Side-chain changes in a nanobody against a Rhodobacterales gene transfer agent protein

The target was a gene transfer agent protein from Rhodobacterales, possibly a single domain of it: MEDELRALLRGAPAVSALAIGGVHWGARPQGRPLPAVVLHLIGGGEGATLKGGDGLEICRVQVDAWAPEPGEAMALRRAVTGLLHGYAGGGFRGIFEDGRRMDRQGGTNEAQRPWRASVDFVTNWKG

The starting nanobody, numbered sequentially along its chain, was: QVQLQESGGGLVQPGGSLRLSCAASGSIRDFYAIGWYRQVPGKERELVATILDGGKSRFADSARGRFTISRGNAKNTVYLQMNNLKPEDTAVYYCWSLDLGPGLVETWGQGTQVTVSS

Predicted complex (target, then binder):
């Protein structure tokens, strides 16, 4: 599931054109530019699937759209959502949005404080 | 419905220059992004350059420093100036636009051939 989801986002022009820092599981690599997408597996999925032949995996994935400006973060999140919500293809039987939020990386130092626009998805995948 | 029309492709010698144009017609809109992808036969389309709402430009590494992207006075035309062209730049170049209205809408042009050969 994870490799296919990352590949789907990386291969989409709407995401690749906006996210010059790429699409990453877990964390944005040090030194990678913004905007970027970071994926987190936050629930479900383990073993939930493997019944005699259907093999359906149901997972919850948090997608973080990081950007230097809040409008850019929201635009990248909108592009990800437009691609993923209602998507069925490859191993995915369906992907559906299940919540969103917005915040800013904390701290008061002179370092850049990027914006994060987050959206959660439920993924239904059969390998 | 928006339509994109490319022009300006052709044959050029290595080290030469070309300017591609992309004109949007139909329902004229403010695009969130408009730009250029290219495709070599047997490979996937790859980003070349985009210009975002607000005027920021973004470039693939292969294009940075050699290509520039700009919008025309009417804001419905986008130009790709390609300098110091190399044989590796030979591809079909597609205009592409992204509208982030109520839904995600992408539009592609028909493509224009660029050939860099001695």
């Amino acid at each position: 599931m994870e490799d296919e989801l990352r590949a789907l986002l990386r291969g989409a022009p709407a995401v690749s054109a906006l996210a010059i820092g790429g699409v990453h599981w877990g964390a944005r690599p040090q030194g990678r530019p913004l905007p970027a997408v970071v994926l987190h597996l936050i629930g479900g999925g383990e073993g939930a699937t493997l019944k005699g032949g259907d093999g359906l995996e149901i997972c919850r994935v948090q997608v973080d759209a990081w950007a230097p400006e809040p409008g850019e973060a929201m635009a990248l999140r909108r592009a990800v959502t437009g691609l993923l919500h209602g998507y069925a293809g490859g191993g995915f039987r369906g992907i559906f949005e299940d919540g969103r939020r917005m915040d800013r990386q904390g701290g008061t130092n002179e370092a850049q404080r990027p914006w994060r626009a987050s959206v959660d998805f439920v993924t239904n995948w059969k390998g | 419905q928006v339509q994109l029309q490319e022009s300006g492709g052709g044959l050029v010698q290595p080290g030469g220059s070309l300017r591609l144009s992309c004109a949007a017609s139909g329902s004229i809109r403010d695009f969130y992004a408009i730009g250029w992808y290219r495709q070599v036969p047997g490979k996937e389309r790859e980003l070349v350059a985009t210009i975002l709402d607000g005027g920021k430009s973004r470039f693939a590494d292969s294009a940075r420093g050699r290509f520039t992207i700009s919008r025309g006075n009417a804001k419905n035309t986008v130009y790709l100036q390609m300098n110091n062209l190399k044989p590796e730049d030979t591809a079909v170049y597609y205009c592409w636009s992204l509208d982030l209205g109520p839904g995600l809408v992408e539009t592609w042009g028909q493509g224009t051939q660029v050939t860099v050969s001695s």

Every structure and binding effect described here was computed, and none was measured.

The first round, R58L in CDR2, was predicted to improve binding. The arginine had hydrogen-bonded to the backbone of target L18, formed a salt bridge with E72, and lain against I20 and P35. Leucine gave up the polar links and nestled among L18, I20 and P35, a greasy patch that probably suited it better. Binder Y37 and T50 also gained hydrogen bonds to the target's A17 backbone, while K56 lost its salt bridge to target E69 and L98 its contact with L18. This variant became the parent sequence.

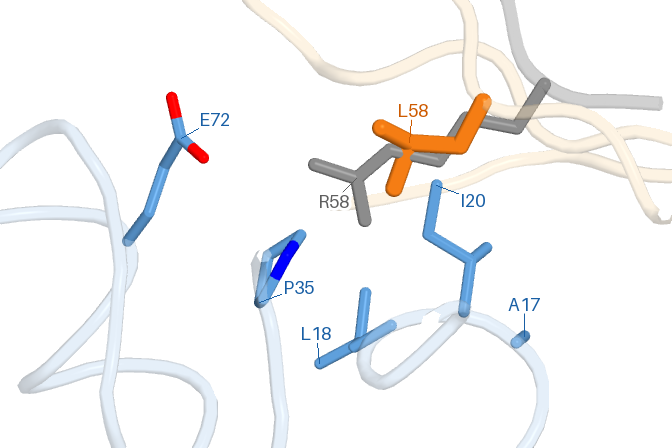
R58L beside target A17, L18, I20, P35 and E72, with the old side chain gray, the new one orange and target residues blue. These views use one predicted model apiece and draw its polar contacts as dashes; a bond that most other predictions lack is treated as absent in the text.

L98T+L104Y+E106M, all in CDR3, badly underperformed in silico. In the parent sequence, L98 had touched target A14, L104 had covered A14, A79 and G82, and E106 had grazed P13 and A14. The variant could not be placed reliably on the target, and the damage could not be assigned to any one change.

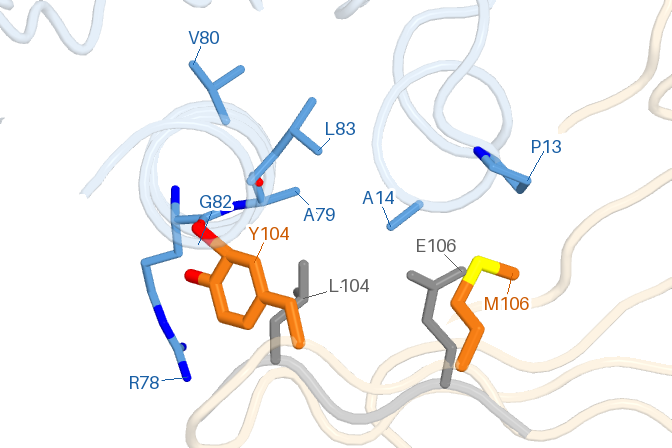
L104Y and E106M near target P13, A14, R78, A79 and G82.

Y32V+L58M+L100I was far less likely to bind, by the model. It altered CDR1's contact with target L18 and A75, CDR2's with L18, I20 and P35, and CDR3's with A75 and R78. All the replacements were hydrophobic, yet no trustworthy complex emerged, suggesting that shape mattered at one or more of these sites.

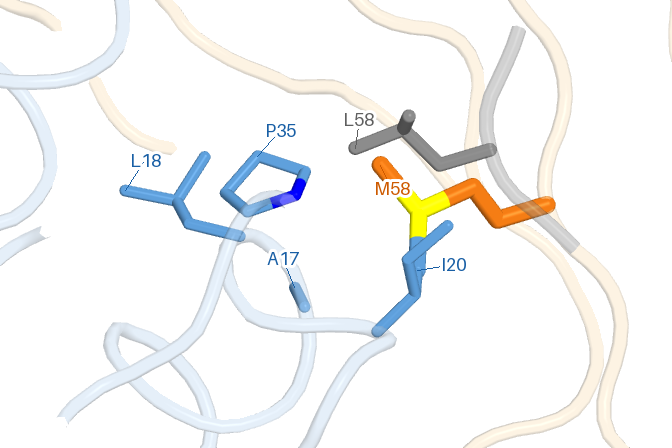
L58M with target A17, L18, I20 and P35.

T50I, in CDR2, was predicted to be very damaging. Threonine had hydrogen-bonded to the backbone of target A17, whereas isoleucine, lacking a hydroxyl, could only rest against that residue. Binder L58 also lost touch with L18, and D61 lost its salt bridge to target R32. The small polar side chain had probably helped seat this whole face.

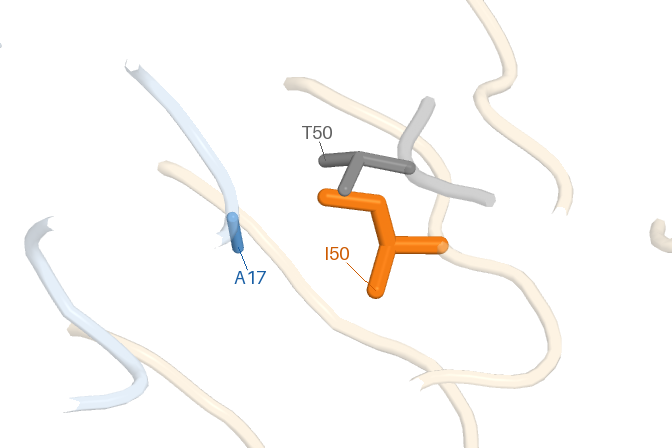
T50I next to target A17.

Y32R, in CDR1, was predicted to impair binding severely. The tyrosine ring had lain across target L18 and A75, and with arginine the model found no convincing arrangement. A flexible, charged side chain was presumably a poor cover for that nonpolar surface.

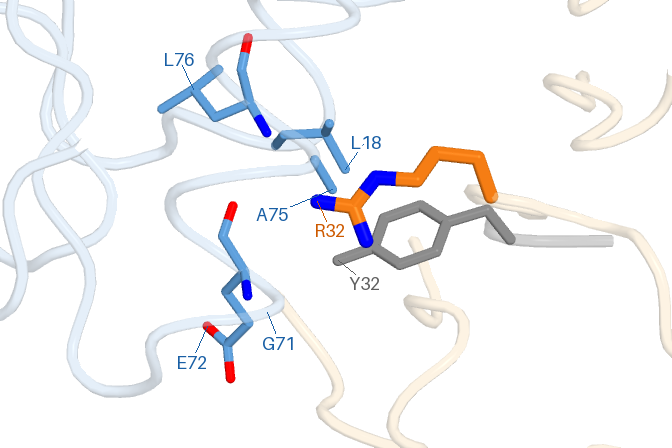
Y32R, laid onto the parent sequence's pose, near target L18, G71, E72, A75 and L76.

L104V was predicted to be tolerated, with no real gain, and the parent sequence stood. Leucine had reached target A14, A79 and G82; the shorter valine sat against R78 and G82, while binder E106 closed in on A14. This site apparently had some latitude for aliphatic side chains.

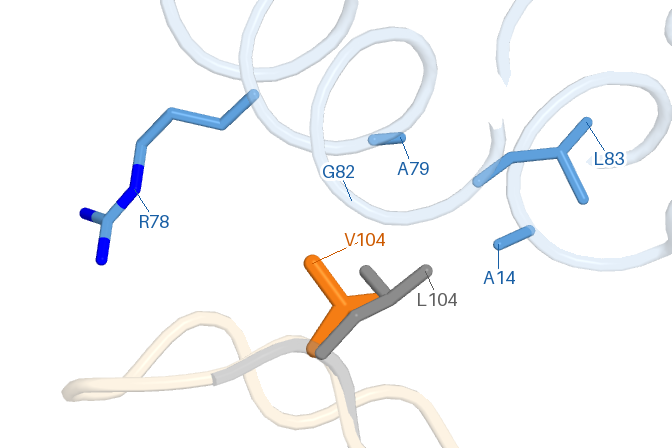
L104V among target A14, R78, A79, G82 and L83.

L100R left predicted binding about level and was not kept. Leucine had contacted target A75, with a backbone hydrogen bond to R78. Arginine made no lasting contact and the nanobody took a different pose, so this said little about whether the original site could accept a charge.

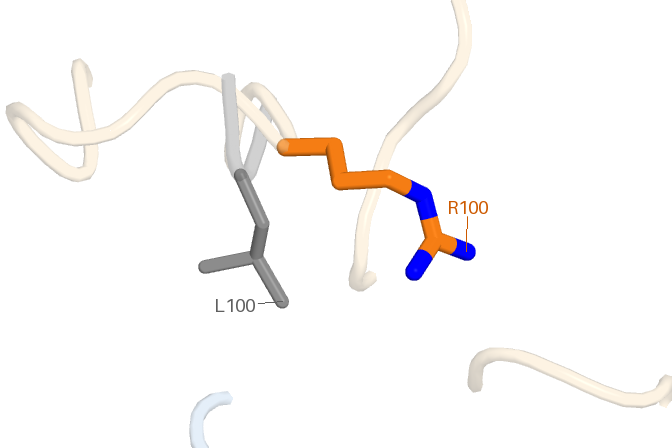
L100R, with the earlier binder laid onto the new pose and no target residue near enough to draw.

L104H underperformed the parent sequence in silico. Histidine kept the contact with target G82 but lost those with A14 and A79. Its polar ring probably matched these small helical residues less well than leucine or valine did.

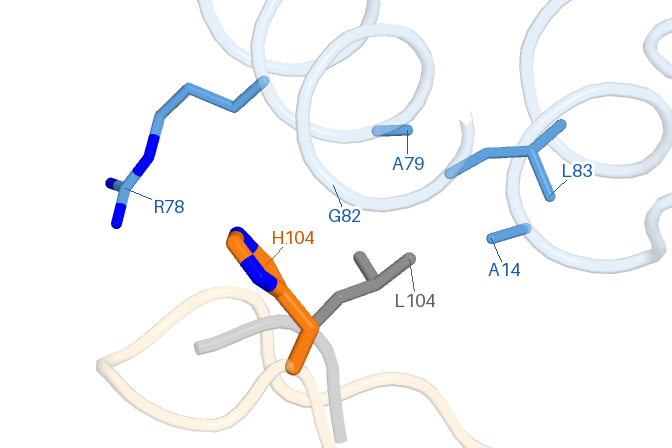
L104H beside target A14, R78, A79, G82 and L83.

L52I+G54T+L104V was predicted to be advantageous and became the parent sequence. In CDR2, I52 leaned on target E72 as leucine had, and position 54 had no persistent target contact before or after. V104 only skimmed A14, R78, A79 and G82, and binder E106 again met A14. Since L104V alone had been neutral, the CDR2 changes probably contributed, but the contacts did not explain how.

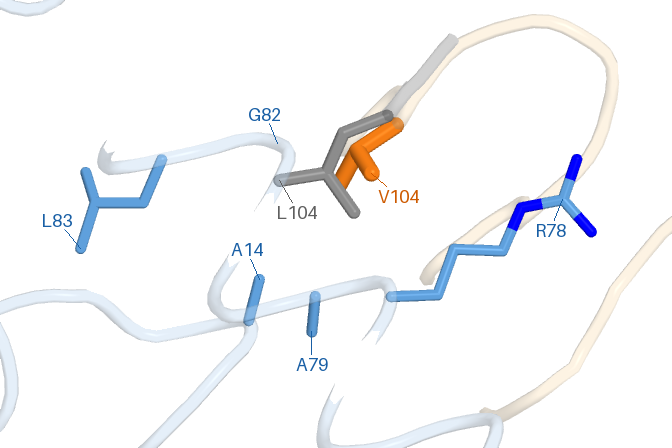
L104V with target A14, R78, A79, G82 and L83.

With W96M, at the base of CDR3, the nanobody was more likely to bind, by the model. Tryptophan had spanned target P13, A14 and A17, while methionine touched only P13. Binder T50 now pressed against A17, and E106 shifted from A14 to P13. The slimmer, more flexible side chain may have let its neighbors settle around the helix. It was carried into the parent sequence.

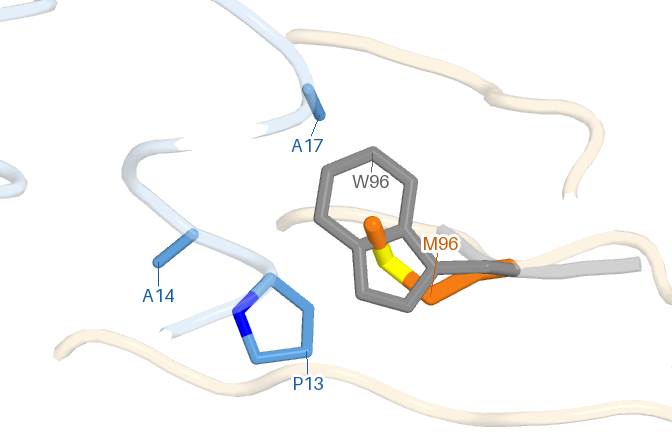
W96M against target P13, A14 and A17.

A33V, in CDR1, underperformed by a wide margin in silico. Alanine had just brushed target L18, and valine made fuller contact with it. However, binder Y32 lost L18 and A75, and L98 lost L18, so the added bulk seemed to crowd out more useful neighbors.

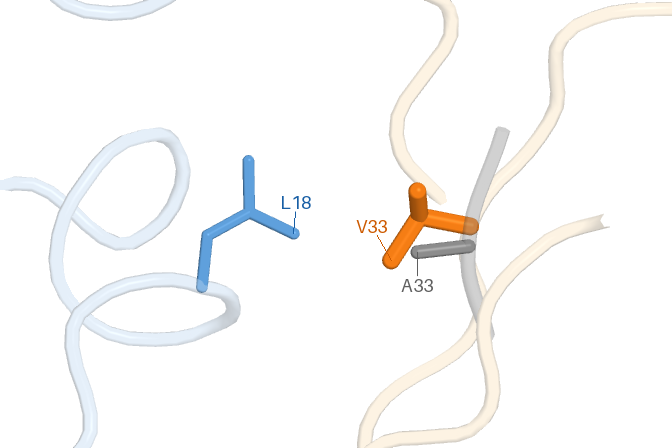
A33V next to target L18.

L98N was predicted to weaken binding sharply. Leucine had bridged target A14 and L18, and the asparagine variant had no dependable docked structure. The side chains are similar in size, so the likely problem was a polar amide on a surface offering it little to bond with.

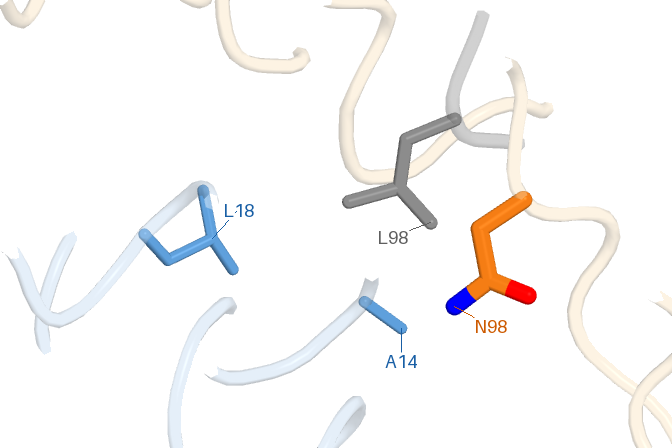
L98N near target A14 and L18.

I52F made binding much less likely, by the model. Isoleucine had rested against target E72; phenylalanine met L18 instead, and binder L58 lost its own contact there. As with A33V, a larger side chain appeared to compete for space around L18.

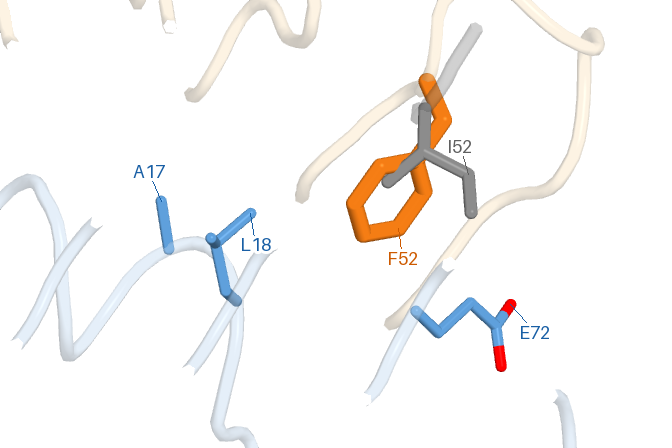
I52F with target A17, L18 and E72.

Y32E+M96W+L98V was predicted to be highly damaging. Glutamate traded the ring's contacts with target L18 and A75 for a salt bridge to R78. Tryptophan again spanned P13, A14 and A17, valine left L18 and scarcely reached A14, and binder T50 lost its hydrogen bond to A17. The changes could not be separated, but the new salt bridge did not offset the combined cost.

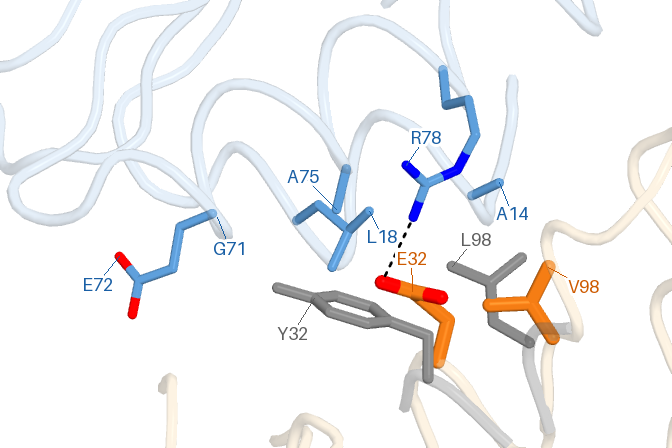
Y32E and L98V near target A14, L18, E72, A75 and R78.

F59L, in CDR2, made little difference to predicted binding and was not adopted. Both side chains only grazed target I20, consistent with a position at the rim of the interface.

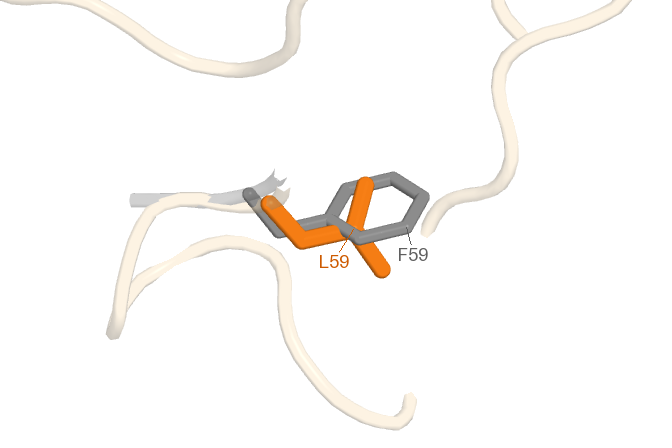
F59L, with no target residue close enough to draw.

I52D+L98F+G101D fell far below the parent sequence in silico. I52 had touched target E72, L98 had met A14 and L18, and G101 had passed lightly by R78. No reliable complex was obtained. Repulsion between aspartate and E72, crowding by phenylalanine and a stiffer CDR3 were all plausible causes, and none was isolated.

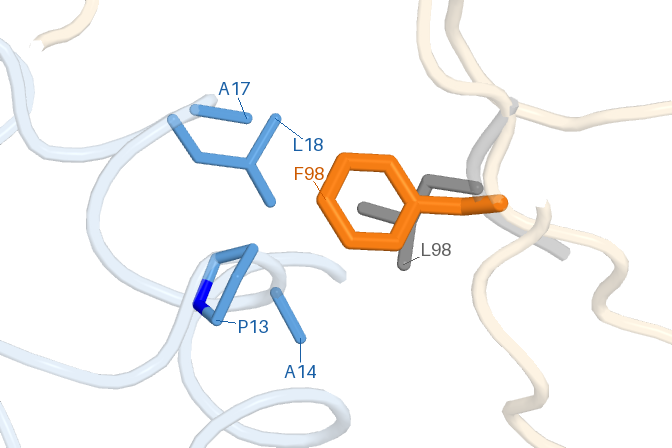
L98F, laid onto the parent sequence's pose, near target P13, A14, A17 and L18.

E106R was predicted to impair binding greatly. Glutamate had lain against target P13, and the arginine variant could not be docked with any certainty. No salt bridge to the target had been at stake, so the contacts left the size of this effect unexplained.

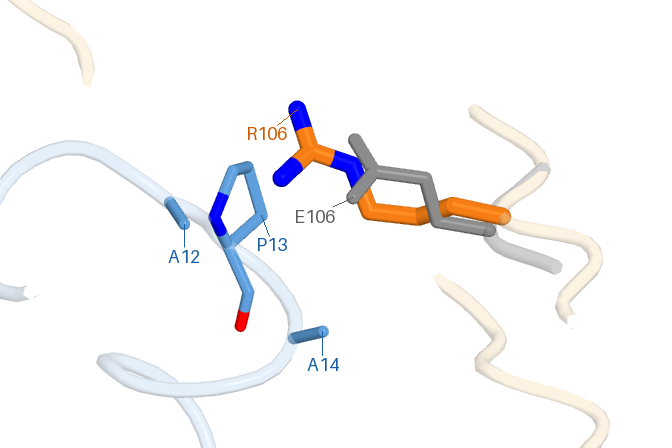
E106R, laid onto the parent sequence's pose, beside target A12, P13 and A14.

Y32F was predicted to impair binding, though less than Y32R had. The ring still covered target L18 and A75, and binder E106 gained a contact with A14. The missing hydroxyl apparently mattered, although the contacts did not show why.

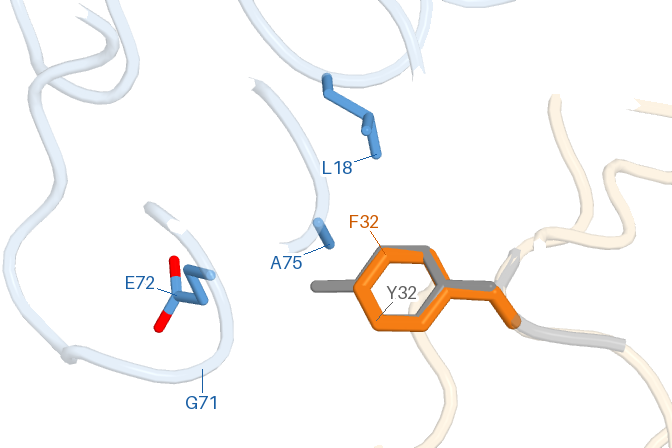
Y32F with target L18, G71, E72 and A75.

The best design was therefore the one reached with W96M, carrying L52I+G54T+R58L+W96M+L104V. It far outperformed the starting nanobody in silico, with a confidently modelled interface, and its sequence was: QVQLQESGGGLVQPGGSLRLSCAASGSIRDFYAIGWYRQVPGKERELVATIIDTGKSLFADSARGRFTISRGNAKNTVYLQMNNLKPEDTAVYYCMSLDLGPGVVETWGQGTQVTVSS

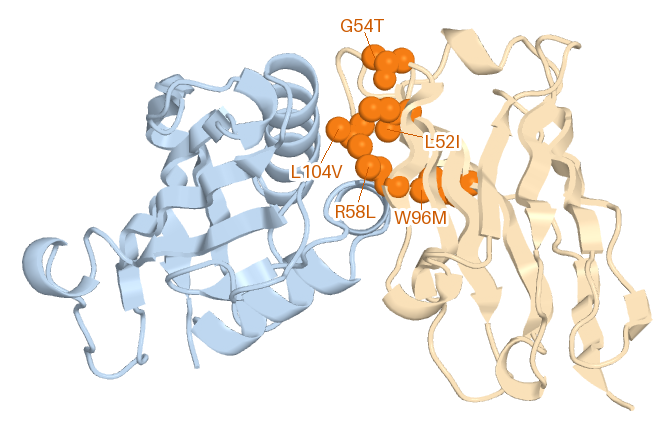
The final complex, with the target pale blue, the nanobody pale orange and side chains that differ from the start as orange spheres.

For this target, the predictions favor closely fitted nonpolar side chains around the helical stretch from P13 to L18. Target L18 is best surrounded by the binder's Y32, L58 and L98: tyrosine at 32 also covers A75, leucine at 58 reaches I20 and P35, and leucine at 98 reaches A14. Methionine is preferred to tryptophan at 96, where it meets target P13 alongside binder Y37, E106 and W108. Binder L47 lies against A17, and L100 against A75 and A79, while position 104 accepts leucine or valine.

The favored polar anchors are hydrogen bonds from binder Y37 to target S16 and the P13 and A17 backbone, and from T50 to the A17 backbone. Salt bridges join binder K56 to target E72 and D61 to R32. Of these binder residues, only T50 was tested by substitution.

The predictions argue against extra bulk at binder positions 33 and 52, where alanine and isoleucine fit, and against removing the hydroxyl at 32 or 50. They also disfavor arginine at 32 or 106, asparagine at 98 and histidine at 104. Above all, they favor side chains that leave their neighbors' hold on target A17 and L18 intact.